# Tuning a nanobody against a LuxR-type helix-turn-helix protein

The target is an HTH luxR-type domain-containing protein from Synergistes jonesii, possibly just one domain of it.

Target sequence: MEPIAAHRIMGDSASSGEDGRMYAHIELGPRQIQILALYAGGLTRPEIQKKLRISDKQMDIAEDKISDCFKEYDMRDCARKWKEETMKK

The site spans a helical surface bearing R45, P46 and the acidic D60, E63 and D64, along with a loop containing K71, Y73 and D74. The binder is a nanobody, numbered sequentially along its chain.

Starting nanobody: QVQLQESGGGLVEAGGSLRLSCLGSGLTSIINRVGWFRQAPGKEREFVASIRLSSGSANYADSVKGRFTISRDNAKNTVYLQMSSLKPEDTAVYYCAGEDKYDRHVWGQGTQVTVSS

A model of the two together, with the target as the first chain:
């Protein structure tokens, strides 16, 4: 699975401030995208960790990057924003 | 089982500073993250900042970044929100929330912050 490129998330290449909602130009890696997709599918954190076979520390690191990317506390809100951005095309 | 209590709110002039505290018995044994939220009259509650208790990694809403700092003292079961360069727009009831490893949340009762011009 290819990471969501900053250009696709931002909607254009200019970084002009209109694309500031691209969440500070943080590129999401395959693990973060897998986690977002599973949260969007309704899985809980323990279920995601079991499915992906990742540790608490790995999950914490990934969630903190996701939270910073979307400026959200709740991973489900992050997943909602991510899904909305991928559907604008 | 975990109970959260905010303190440190009050009245402050614009440009001033306040430090909020979120105290919780058992905070570090059950809670993975603590977040600060605020709600002004007639508005929806909004995210302010969060901290991961194990690492100290913090996230901030854009409206407070550079002005507010979240920190923790795990030995004291306390999370702090240092607010600087306060504006009237920061006036709200501030809540802390804890998130456990099952994505369940517990909320404090809130503390009022009022920033006068």
């Amino acid at each position: 699975m290819e990471p969501i490129a900053a250009h696709r998330i931002m909607g254009d290449s200019a970084s002009s401030g209109e694309d500031g909602r691209m969440y500070a130009h943080i590129e999401l890696g395959p693990r973060q995208i897998q986690i977002l997709a599973l949260y969007a599918g309704g899985l809980t954190r323990p279920e995601i960790q079991k499915k992906l076979r990742i540790s608490d520390k790995q999950m914490d690191i990934a969630e903190d990057k996701i939270s910073d990317c979307f400026k959200e506390y709740d991973m489900r809100d992050c997943a909602r924003k991510w899904k909305e951005e991928t559907m604008k095309k | 089982q975990v109970q959260l209590q905010e303190s440190g709110g009050g009245l402050v002039e614009a440009g001033g500073s306040l430090r909020l505290s979120c105290l919780g018995s058992g905070l570090t044994s059950i809670i993975n993250r603590v977040g600060w939220f605020r709600q002004a009259p007639g508005k929806e509650r909004e995210f302010v900042a969060s901290i991961r208790l194990s690492s100290g990694s913090a996230n901030y809403a854009d409206s407070v970044k550079g002005r507010f700092t979240i920190s923790r003292d795990n030995a004291k079961n306390t999370v702090y929100l240092q607010m600087s360069s306060l504006k009237p727009e920061d006036t709200a009831v501030y809540y802390c929330a804890g998130e456990d490893k099952y994505d369940r949340h517990v909320w404090g009762q809130g503390t009022q912050v009022t920033v006068s011009s």

Every structure here is a computed model, and every binding outcome is a prediction rather than a measurement. Each design adds mutations to the best design so far and is compared with it. Mutations are always in the binder.

## 1. R52H and H105Y

With R52H in CDR2 and H105Y in CDR3, predicted affinity falls. Binder R52 forms salt bridges with target D60, E63 and D64, whereas histidine offers hydrogen bonds to D60 and D64. The new tyrosine keeps contact with target Y73 and adds a hydrogen bond to D74. Losing the salt bridges may outweigh that gain, though the mutations cannot be judged separately.

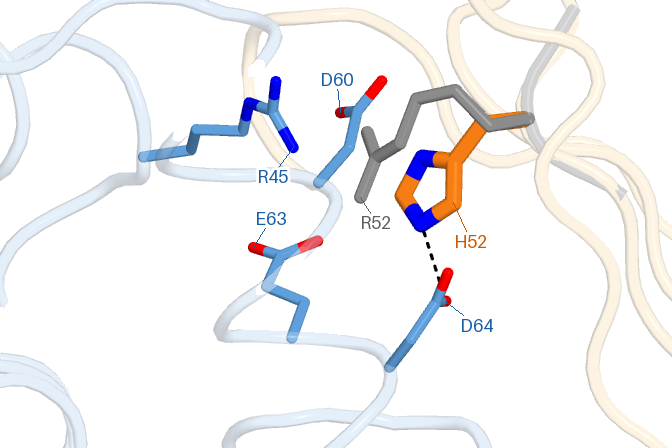
R52H near target R45, D60, E63 and D64, with the old binder laid onto the new pose, the old side chain gray, the new one orange and target residues blue. Throughout, dashed lines are the polar contacts of just the one model drawn; some don't hold up in repeat predictions, and the text doesn't count them.

## 2. R52F and Y102R

Pairing R52F in CDR2 with Y102R in CDR3 ranks worse. The model cannot place this binder reliably. Phenylalanine has no charge to offer the target's acidic patch, and arginine replaces a ring that rests against target P46, next to the positive R45. Either could be responsible.

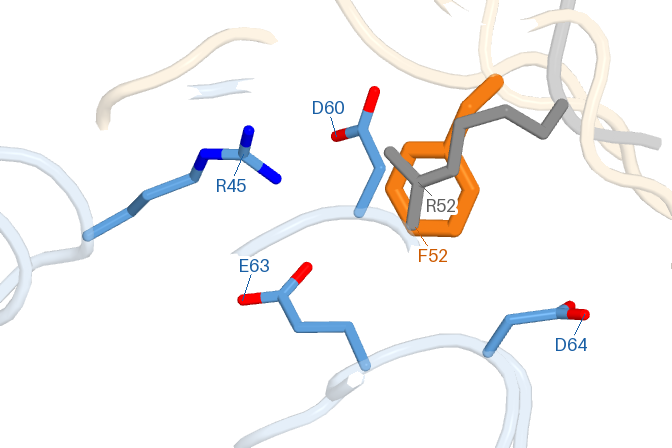
R52F with target R45, D60, E63 and D64.

## 3. R33Y

R33Y, in CDR1, is predicted to diminish binding. The arginine lies against target Y73 and hydrogen-bonds with it, including to its backbone. With tyrosine, the binder docks differently, and the new side chain meets target P30 and hydrogen-bonds to Q34. This suggests that the arginine helps set the original orientation.

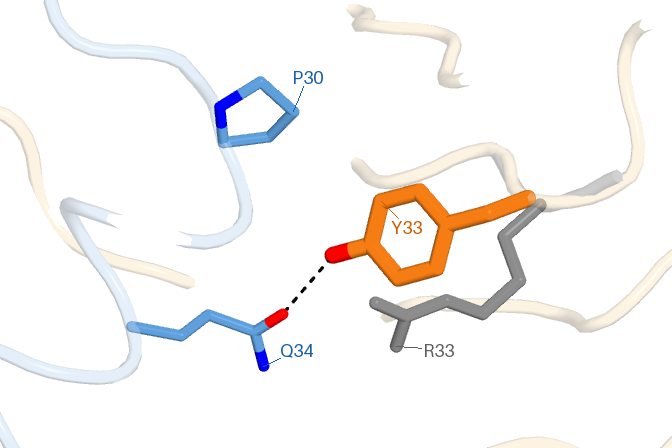
R33Y with target P30 and Q34, the old binder laid onto the new pose.

## 4. D103Y

D103Y in CDR3 leaves computed binding about level, so it is not kept. The aspartate hydrogen-bonds to the backbone of target R45. Tyrosine also hydrogen-bonds to R45 and leans against R45 and P46, but the binder moves and its Y102 loses contact with P46. Gains and losses seem to cancel.

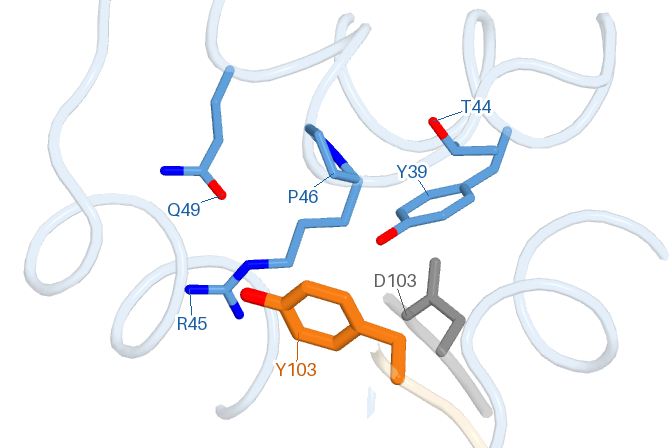
D103Y with target Y39, T44, R45, P46 and Q49.

## 5. G35W

G35W in CDR1 makes the nanobody less likely to bind, by the model. The glycine only grazes target Y73, and the tryptophan variant has no dependable docking arrangement. A large ring system probably crowds the space that Y73 occupies.

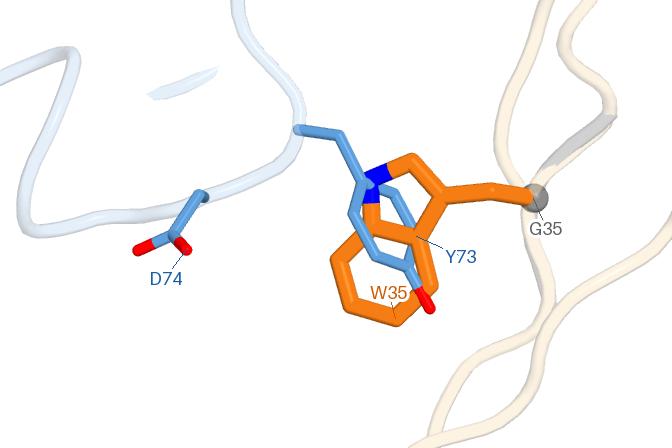
G35W with target Y73 and D74, the variant laid onto the earlier pose.

## 6. R33F

With R33F in CDR1, predicted affinity falls sharply. No trustworthy complex emerges. Phenylalanine cannot make the side-chain hydrogen bond that arginine donates to the backbone of target Y73. Taken with R33Y, this suggests that an aromatic ring is a poor substitute for that long, polar reach.

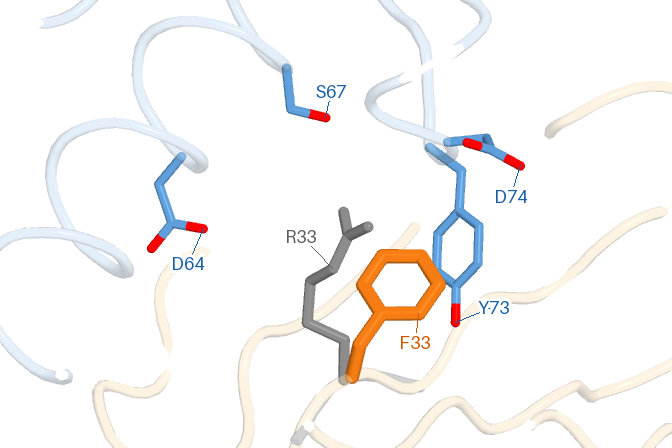
R33F with target D64, S67, Y73 and D74, the variant laid onto the earlier pose.

## 7. K101N

Computed binding goes up with K101N in CDR3, making this the best design so far. The lysine scarcely reaches target R45 and P46, while asparagine settles against R45. Removing a positive charge near an arginine plausibly allows the closer approach. Elsewhere, binder N32 gains a hydrogen bond to target D60, and binder F47 meets target K71.

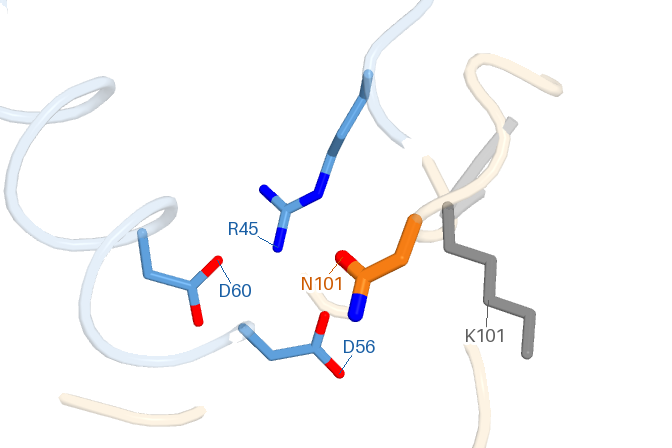
K101N with target R45, D56 and D60.

## 8. H105Q

Adding H105Q in CDR3 is predicted to boost binding, and it is carried forward with K101N. The histidine now only brushes target Y73, whereas glutamine hydrogen-bonds to target D74, a natural partner for a flexible amide. Binder D103 also gains a hydrogen bond to target Y39. Tyrosine reached D74 too in design 1, but R52H may have masked any benefit.

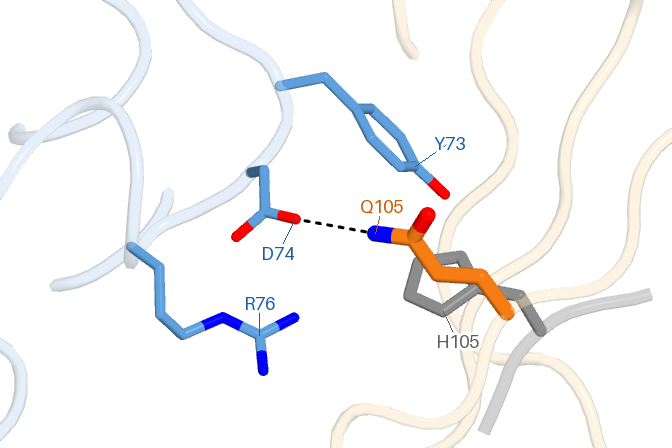
H105Q with target Y73, D74 and R76.

## 9. G98L and D103L

Together, G98L and D103L in CDR3 rank far worse. The model finds no convincing fit. Leucine at 98 adds bulk where glycine sits at the edge of target Y73, and leucine at 103 cannot reproduce the aspartate's hydrogen bonds to target Y39 and R45. Crowding, lost polarity or both could explain the result.

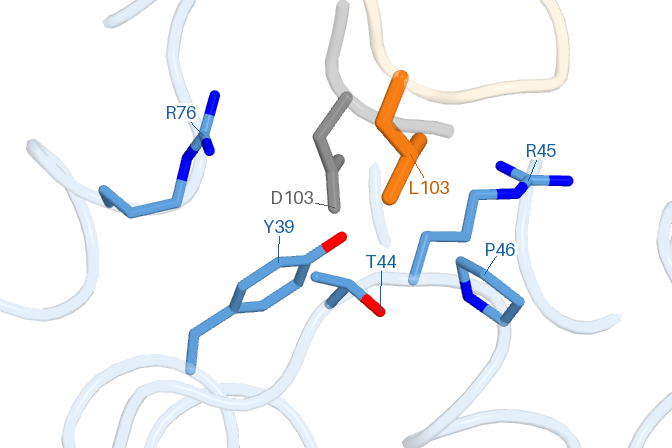
D103L with target Y39, T44, R45, P46 and R76, the variant laid onto the earlier pose.

## 10. E99I

Predicted affinity falls with E99I in CDR3. Glutamate lies along target Y73 and makes a backbone hydrogen bond with it. Isoleucine touches Y73 and D74, but that bond disappears. Binder R33 trades its hydrogen bonds with Y73 for contacts with target D64 and S67, and binder F47 loses Y73. The branched side chain appears to unsettle the residues around the tyrosine.

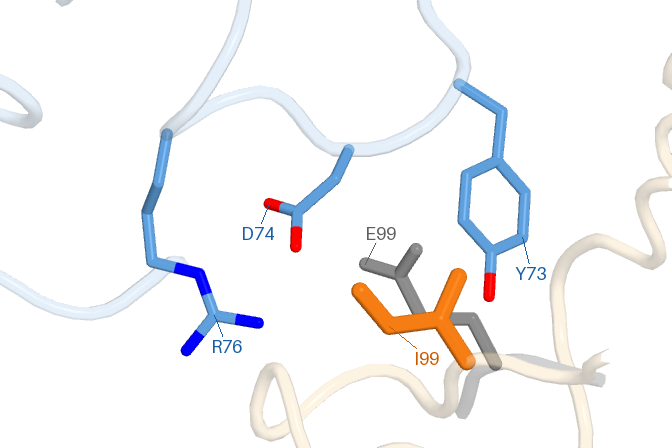
E99I with target Y73, D74 and R76.

## 11. G35Q and R52H

Combining G35Q in CDR1 with R52H in CDR2 sends computed binding steeply down. The binder's placement becomes uncertain. Glutamine adds a side chain close to target Y73, while histidine is shorter than arginine and mostly uncharged, a weaker match for target D60, E63 and D64. Both concerns echo earlier designs, and neither is isolated here.

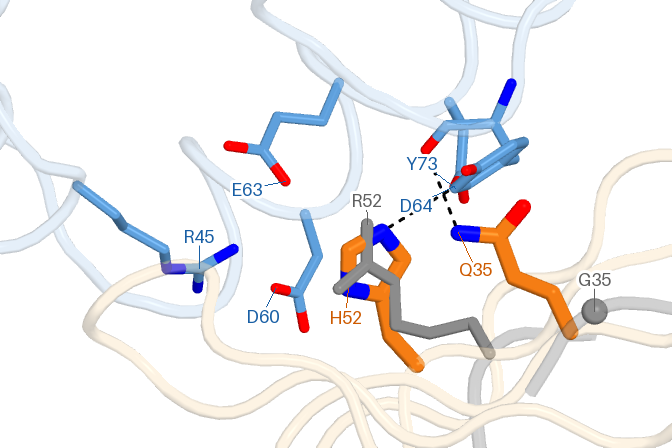
R52H and G35Q with target R45, D60, E63, D64 and Y73.

## 12. S50G and R52K

The CDR2 mutations S50G and R52K leave the nanobody much less likely to bind, by the model. No reliable pose is found. Glycine removes the serine side chain that touches target Y73. Lysine keeps the positive charge but lacks arginine's broad guanidinium group, which can span neighboring carboxylates. Because they change together, this does not prove that lysine alone is inadequate.

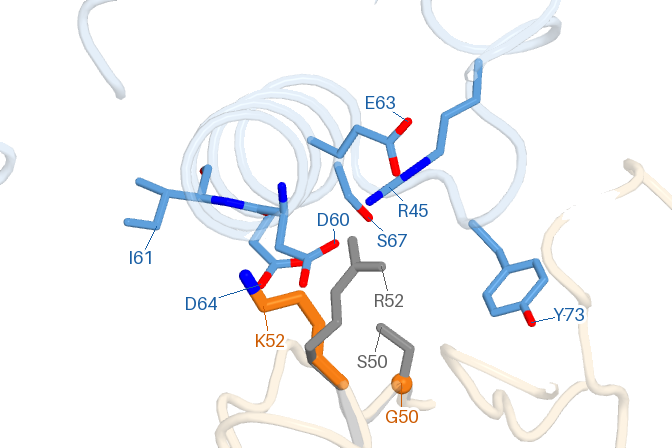
R52K and S50G with target R45, D60, I61, E63, D64, S67 and Y73, the variant laid onto the earlier pose.

## 13. D103S

D103S in CDR3 ranks worse. Serine gives up the aspartate's hydrogen bonds to target Y39 and R45, making only a backbone hydrogen bond with target R76. Binder N101 also loses contact with R45. Since tyrosine was tolerated here in an earlier background, reaching R45 with a polar group may matter more than charge itself.

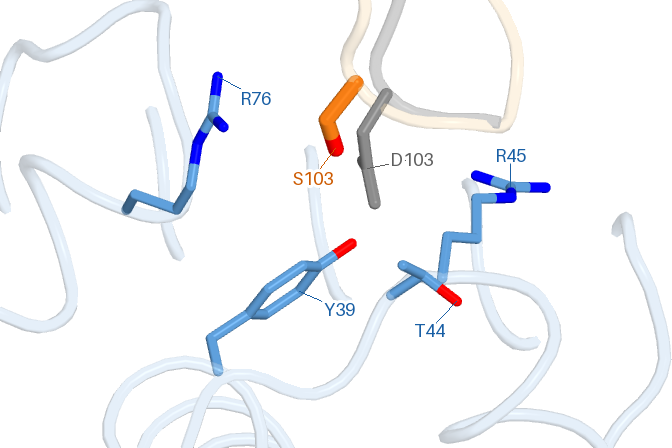
D103S with target Y39, T44, R45 and R76.

## 14. V34D

V34D in CDR1 is predicted to diminish binding greatly. The valine has only marginal contact with target Y73, yet the variant cannot be docked with confidence. The contacts do not explain this. Valine at this position often faces a nanobody's core, where a charge could disturb the fold.

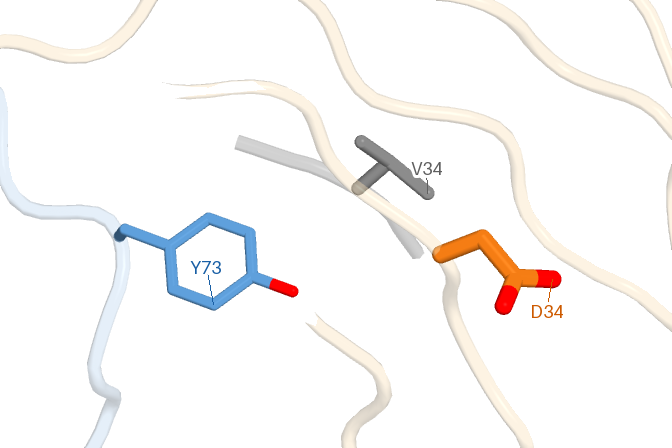
V34D with target Y73, the variant laid onto the earlier pose.

## 15. S50L

Computed binding goes down markedly with S50L in CDR2. Serine fits directly against target Y73, and with leucine the model settles on no credible complex. Although a hydrophobic side chain often suits an aromatic neighbor, there is probably too little room for one here.

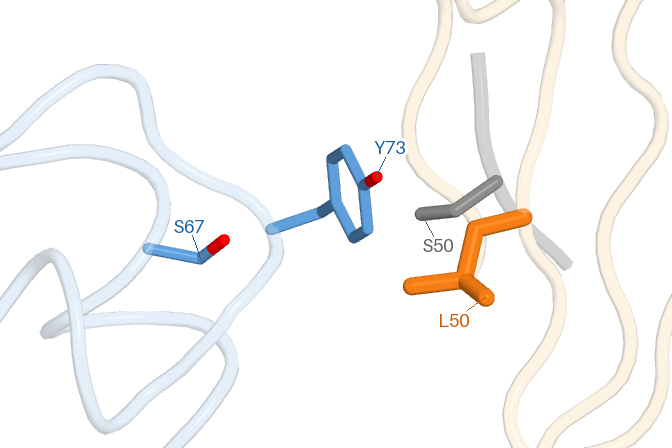
S50L with target S67 and Y73, the variant laid onto the earlier pose.

## 16. S57G and A97L

With S57G in CDR2 and A97L in CDR3, predicted affinity rises, and both join the best design so far. The serine hardly meets target D64, and glycine makes no lasting contact. Leucine presses against target Y73, which alanine only skims. Binder D103 also exchanges its hydrogen bond to target Y39 for a salt bridge with R76. Filling space beside Y73 is an appealing explanation, but neither mutation is tested alone.

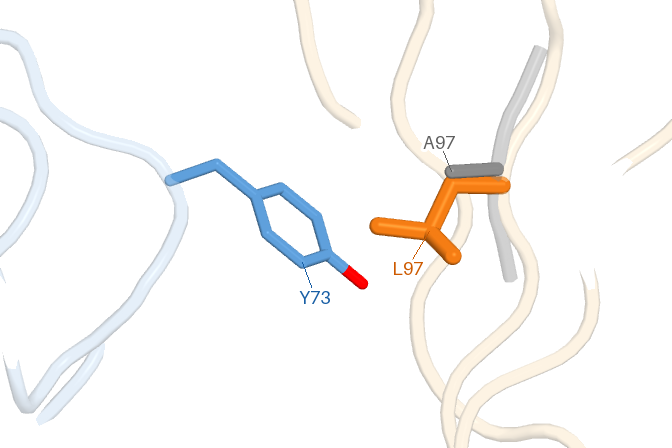
A97L with target Y73.

## 17. S50I

S50I in CDR2 ranks worse. Like serine, isoleucine contacts target Y73, but the binder shifts. Its R33 loses hold of Y73 and ends up near the positively charged target R45. As with leucine, the extra bulk seems more than this position can accommodate.

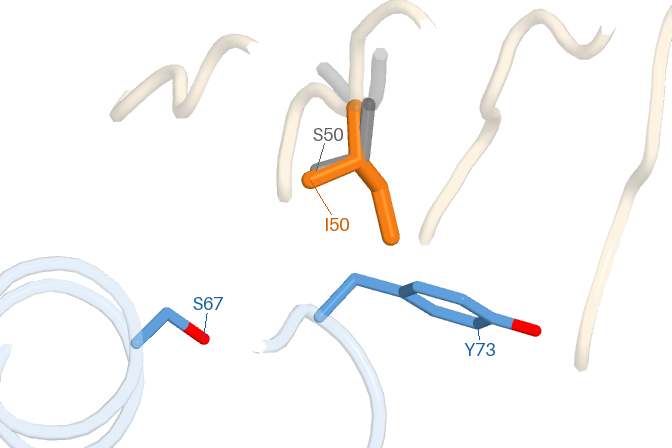
S50I with target S67 and Y73.

## What this target wants from a binder

The best design overall is design 16, carrying S57G, A97L, K101N and H105Q. It ranks far better than the start, and its interface is modeled with confidence.

Final nanobody: QVQLQESGGGLVEAGGSLRLSCLGSGLTSIINRVGWFRQAPGKEREFVASIRLSSGGANYADSVKGRFTISRDNAKNTVYLQMSSLKPEDTAVYYCLGEDNYDRQVWGQGTQVTVSS

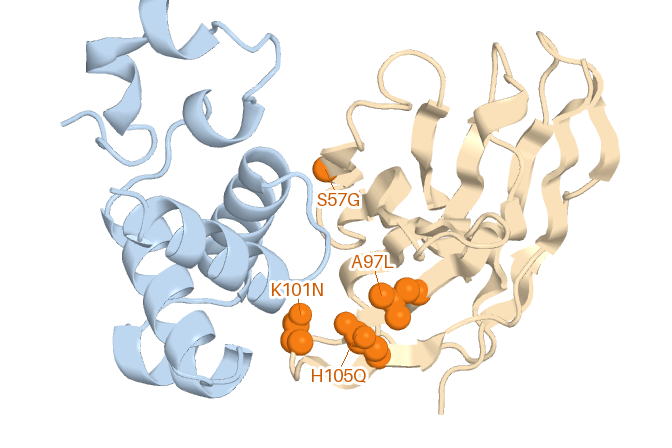
The final complex, with the target pale blue, the binder pale orange and side chains that differ from the start as orange spheres.

The predictions favor a close fit around target Y73. Binder R33 and E99 supply hydrogen bonds, framework F37 and F47 supply aromatic surface, and S50 and L97 add further contact. Added bulk seems welcome at 97, while positions 35 and 50 appear to need small side chains.

At the target's acidic patch, the models favor keeping binder R52, with its salt bridges to D60, E63 and D64, although every replacement came with another mutation. Near target R45, they prefer neutral asparagine to lysine at binder position 101, and a polar group that reaches R45 at 103. Glutamine is preferred to histidine at 105, though its hydrogen bond to target D74 is not among the final model's contacts.

The predictions argue against aromatic rings at binder position 33, aspartate at 34, large side chains at 35 and 50, isoleucine at 99 and serine at 103. Above all, they favor adding contacts that leave the arrangement around target Y73 intact.